Researcher: What does the starting design look like on its target, the protein-lysine N-methyltransferase EFM6? The design is a 76-residue minibinder.

Target sequence: MSSPPSSPLMDPVAISEDLTPLPTLKEIGVAQVDFDGVLSQSLKLREDVRSGCGGQTWPAGMLLGKHMLRYHRDRLNNARILELGAGGGLVGLAVALECDLQNPLLLTDQTEMFELMQHNIKLNGLQSKAKAMVLNWGEPLPATVLEQKPDVILAGECVYFEPAFPLLMSTLKTLLELNPSAVVYFCFKKRRRADMNFVKMAKKAFKVEEIFDEERPVFQRQGLFLFSFTRRTGQQQGQQKAASKSQGETRLAMNGDSQAKDVSS

Starting binder: MTLAQKLFGLVPYTFHKIQRILEGEIEQAKQRLKENGISEEDLEKIATLKKIAKAKVEPFNKIGYILVEIMEREKQ

Modeller: Binder helix 1 makes most contacts: Phe8, Val11, Pro12 and Phe15 gather around the target's Phe161, and Glu23 pairs with its Arg191. From helix 2, Asn61 and Tyr65 lie against target Glu162 and Pro163. All structures and binding effects here are computed, not measured.

Researcher: What does L22I+L49M do?

Modeller: It is predicted to be strongly deleterious, leaving no reliable pose. Neither binder leucine, one in each helix, steadily touches the target in the parent, so contacts don't explain the loss.

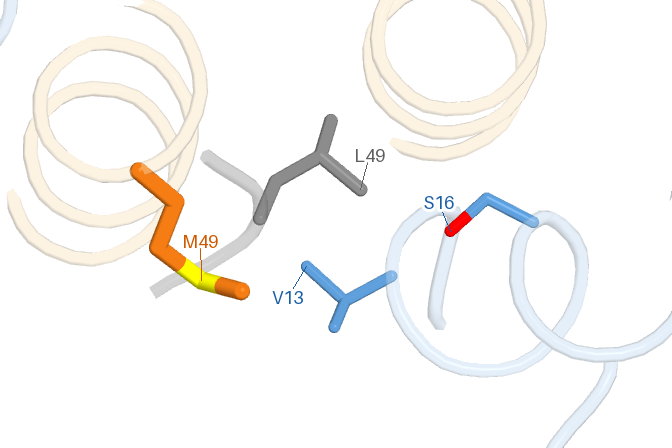
L49M overlaid on the parent's pose near target Val13 and Ser16, with the old side chain gray, the new orange and target residues blue. Dashes in these pictures mark polar contacts in a single prediction; a bond that most other predictions lack is treated as absent in the text.

Researcher: And I46V+Y65R, both in helix 2?

Modeller: The modelled interaction gets weaker, and placement becomes uncertain. Binder Ile46 has no stable contact, but Tyr65 rests on target Glu162 and Pro163. Arginine may replace that flat ring poorly, though either swap could be responsible.

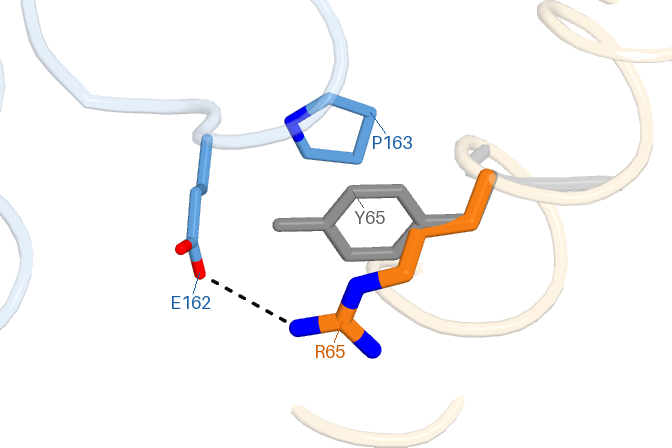
Y65R beside target Glu162 and Pro163.

Researcher: How does E23F+K56N compare?

Modeller: It is predicted to be neutral, so the parent stays. Binder position 23 loses its salt bridge to target Arg191, and position 56 in helix 2 stops grazing target Ser16. The pose shifts and other contacts go, but binder Leu10, His16 and Lys17 reach target Glu112, Trp58 and Val49, respectively, perhaps compensating.

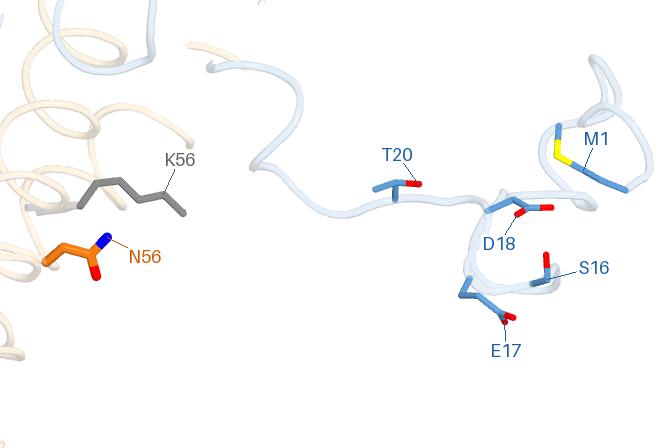
K56N with target Ser16, Glu17, Asp18 and Thr20.

Researcher: What about L22E+L43I?

Modeller: That mutant is far inferior by the score and has no dependable pose. Neither binder position holds a steady target contact in the parent. Replacing leucine with charged glutamate might disturb the binder's own packing, but that is conjecture.

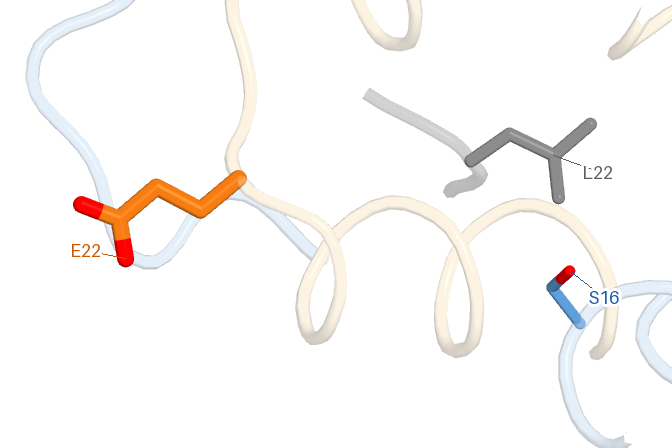
L22E overlaid on the parent's pose near target Ser16.

Researcher: Q28Y+L49M?

Modeller: The modelled interaction weakens, with no convincing placement. Binder Gln28 in helix 1 only brushes target Gly52, and Leu49 has no regular partner, so the contacts offer little explanation.

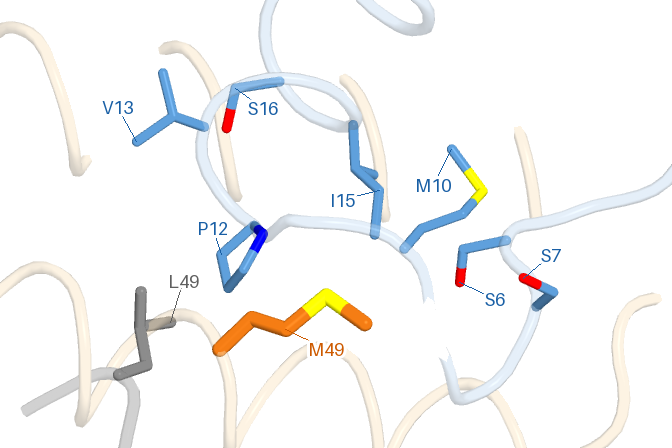
L49M near target Met10, Pro12, Val13 and Ser16.

Researcher: What happens with Q19A+A47F?

Modeller: The pair is predicted to be highly deleterious, and the pose is unresolved. Binder Gln19 leans on target Arg191, which alanine may be too short to reach. Ala47 in helix 2 has no steady contact, but a bulky ring there could also contribute.

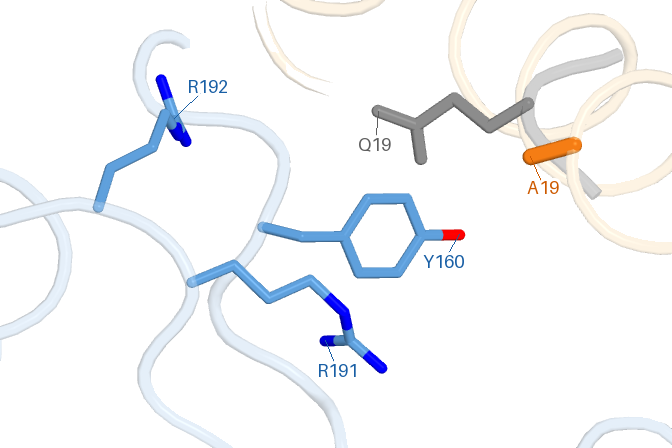
Q19A with target Tyr160, Arg191 and Arg192.

Researcher: And L10Y+F15S in helix 1?

Modeller: It is inferior by the score, without a trustworthy pose. Binder Leu10 hardly meets target Glu112, whereas Phe15 sits against target Tyr160, Phe161 and Arg192. Small, polar serine plausibly leaves that aromatic patch uncovered.

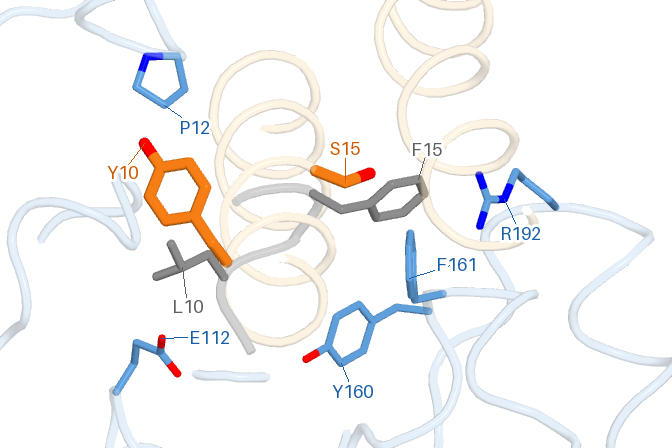
F15S and L10Y with target Glu112, Tyr160, Phe161 and Arg192.

Researcher: What does F15D+H16I give?

Modeller: A weaker modelled interaction, and no settled placement. The binder gives up two rings: Phe15, and His16, which lies on target Glu157 and Tyr160. Aspartate probably suits the aromatic surface poorly, but its effect can't be separated from isoleucine's.

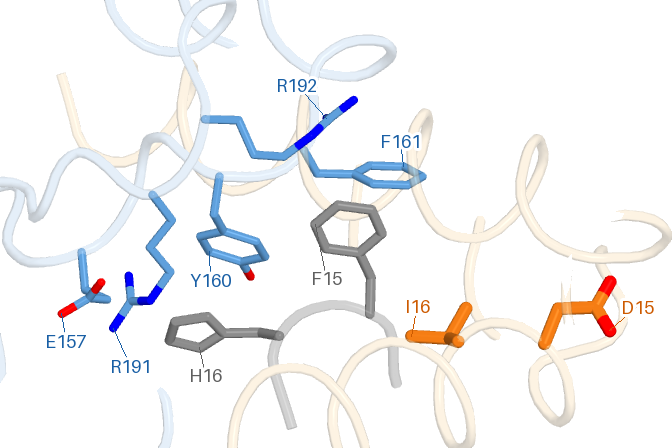
H16I and F15D overlaid on the parent's pose near target Glu157, Tyr160, Phe161 and Arg192.

Researcher: How about E23Q+E25H?

Modeller: By the score it is much inferior, and its pose is unreliable. Helix 1 loses the charge that pairs with target Arg191, along with Glu25, which touches target Leu19. Since the E23F mutant tolerates losing that salt bridge, the bridge alone seems an insufficient explanation.

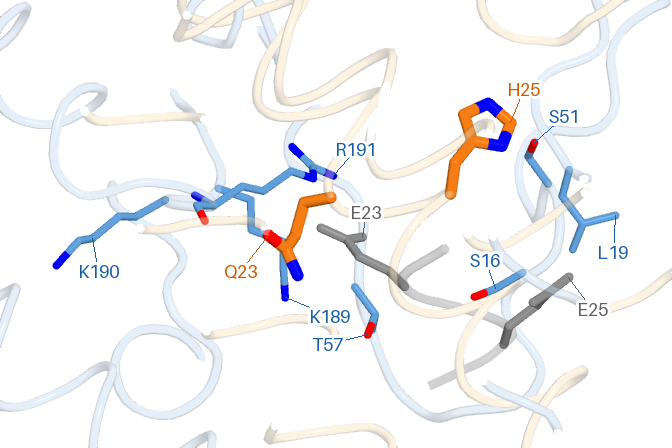
E23Q and E25H overlaid on the parent's pose near target Leu19, Lys189, Lys190 and Arg191.

Researcher: I52R+N61Y, in helix 2?

Modeller: The modelled interaction gets much weaker, with no clear docking position. Binder Asn61 hydrogen-bonds to target Glu162 and nestles against Pro163, where tyrosine may be too large. Ile52 lacks a stable target contact, though adding charge there might affect the fold.

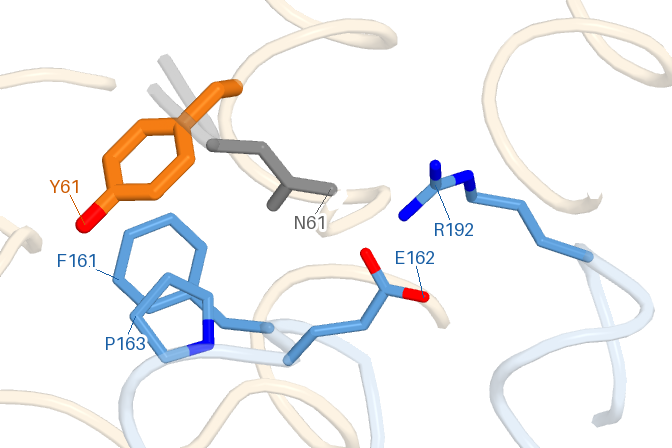
N61Y with target Phe161, Glu162, Pro163 and Arg192.

Researcher: And G24T+N61E?

Modeller: This is predicted to be severely deleterious, leaving the pose in doubt. Glutamate at binder position 61 could repel target Glu162, the asparagine's hydrogen-bond partner. Threonine also adds bulk in helix 1, where Gly24 skims target Gly52.

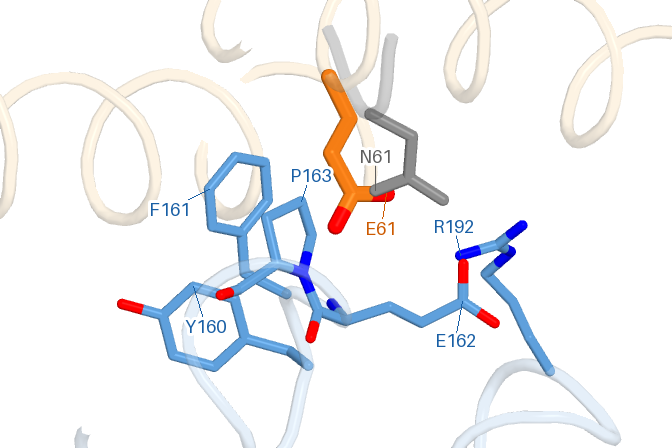
N61E overlaid on the parent's pose near target Phe161, Glu162, Pro163 and Arg192.

Researcher: What does P12M+R20M do?

Modeller: It is predicted to be strongly beneficial and becomes the parent. Binder Pro12 touches only target Phe161, while Met12 also reaches Trp137, Tyr160 and Ala164. Binder Arg20 merely grazes the target loop around Asp48, while Met20 settles on Val49 and Trp58.

Flexible, nonpolar methionines likely fit these hydrophobic patches better, and removing proline may steady helix 1, but neither swap is isolated. The pose shifts, sacrificing binder Glu58's salt bridge to target Arg192 and binder Asn61's hydrogen bond to target Glu162.

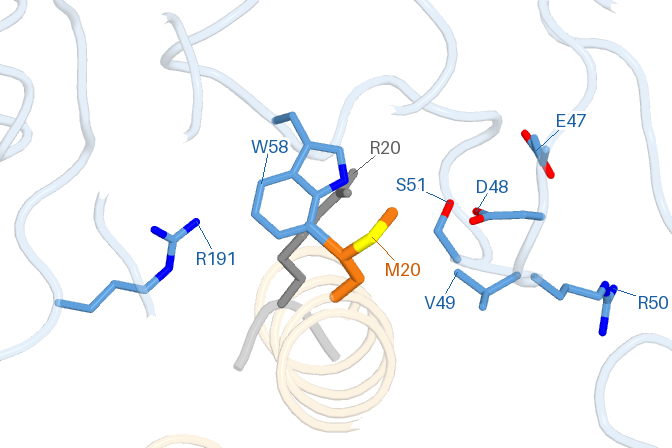
R20M with target Asp48, Val49, Arg50 and Trp58.

Researcher: On that parent, how does N61H+Y65K fare?

Modeller: The modelled interaction is essentially unchanged, and neither swap is kept. Binder His61 presses on target Phe161, Glu162, Pro163 and Arg192, going beyond the asparagine's now light contact. Binder Lys65, however, loses the tyrosine's hydrogen bond to target Glu162 and most of its packing. These effects may cancel.

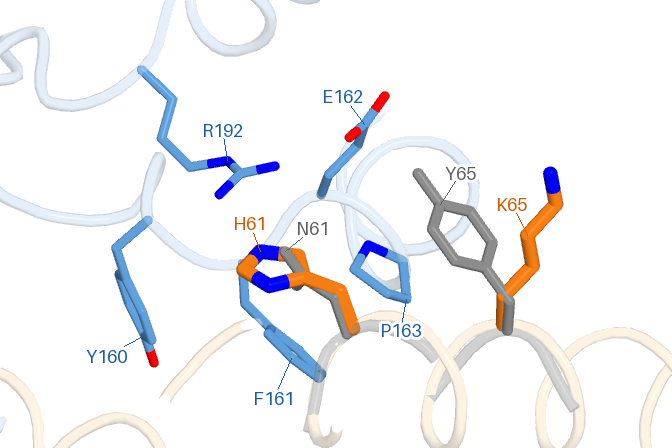
N61H and Y65K with target Phe161, Glu162, Pro163 and Arg192.

Researcher: And M20F+E23R?

Modeller: It is inferior to the parent by the score. Binder Phe20 keeps target Trp58 but loses Val49. Binder Arg23 also touches Trp58, yet replaces the salt bridge to target Arg191 with a nearby like charge, which probably repels. The pose shifts, and binder Gln19 loses hold of target Arg191 and Arg192.

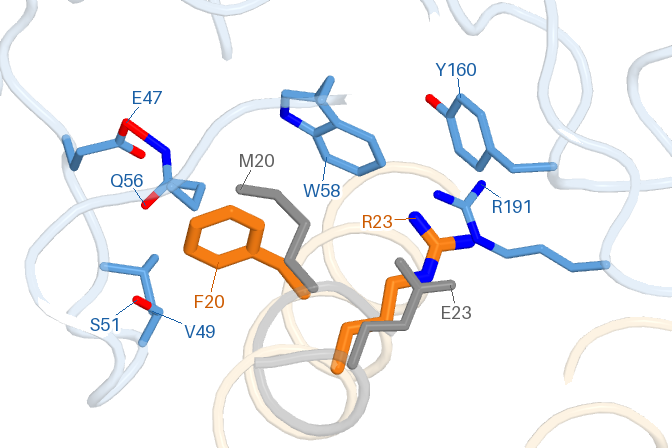
M20F and E23R with target Val49, Trp58, Tyr160 and Arg191.

Researcher: What about F15Y+K45L?

Modeller: The modelled interaction gets stronger, so both swaps carry forward. Binder Tyr15 gives up packing on target Arg192 but stays against Tyr160 and Phe161, adding a hydrogen bond to Tyr160's backbone. Binder Asn61 regains its hydrogen bond to target Glu162, while binder Gln19 and Tyr65 each lose one. Position 45 in helix 2 has no steady contact before or after, so the added hydroxyl is the likelier cause, though unproven.

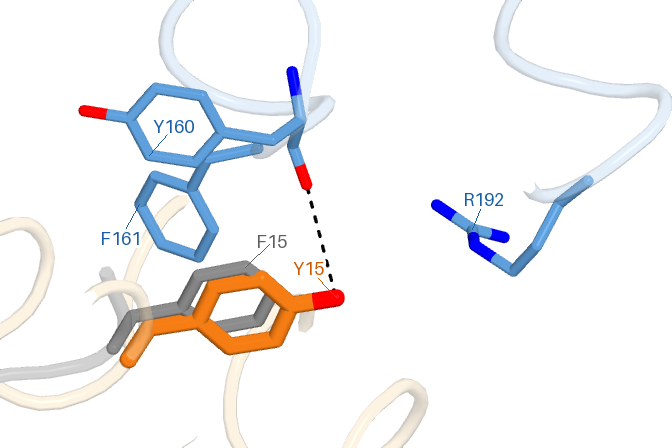
F15Y with target Tyr160, Phe161 and Arg192.

Researcher: Which design is best overall?

Modeller: The one carrying P12M+F15Y+R20M+K45L, which is far superior to the start by the score and has a confidently predicted interface.

Final binder: MTLAQKLFGLVMYTYHKIQMILEGEIEQAKQRLKENGISEEDLELIATLKKIAKAKVEPFNKIGYILVEIMEREKQ

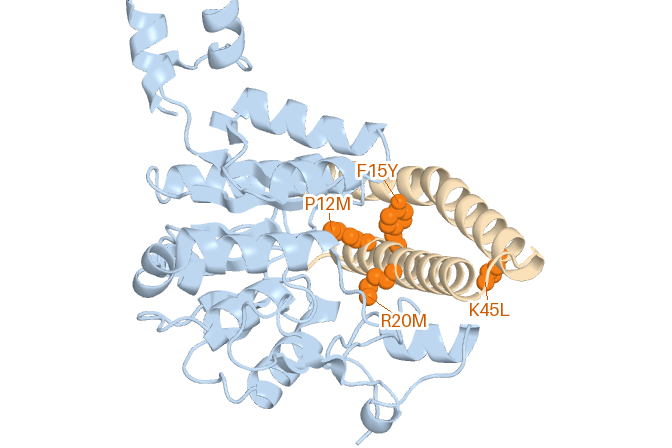
The final complex, with the target pale blue, the binder pale orange and side chains that differ from the start as orange spheres.

Researcher: So what does this target want from a binder?

Modeller: The predictions favor nonpolar coverage of its aromatic residues by helix 1: binder Phe8, Val11 and Met12 around target Phe161, and binder His16 and Met20 on target Trp58. At binder position 15 they favor a ring, preferably tyrosine, able to bond to the target backbone.

Polar partners surround that patch. Binder Lys17 and Glu23 pair with target Asp48 and Arg191, respectively, while binder Asn61 and Tyr65 cover target Glu162 and Pro163.

They disfavor mutants with serine or aspartate at binder position 15, arginine at 23, or glutamate or tyrosine at 61. Mutants altering binder Leu22 or Leu49 also fare poorly, despite neither having steady target contacts. Every swap comes paired with another, so each single-position preference remains an inference.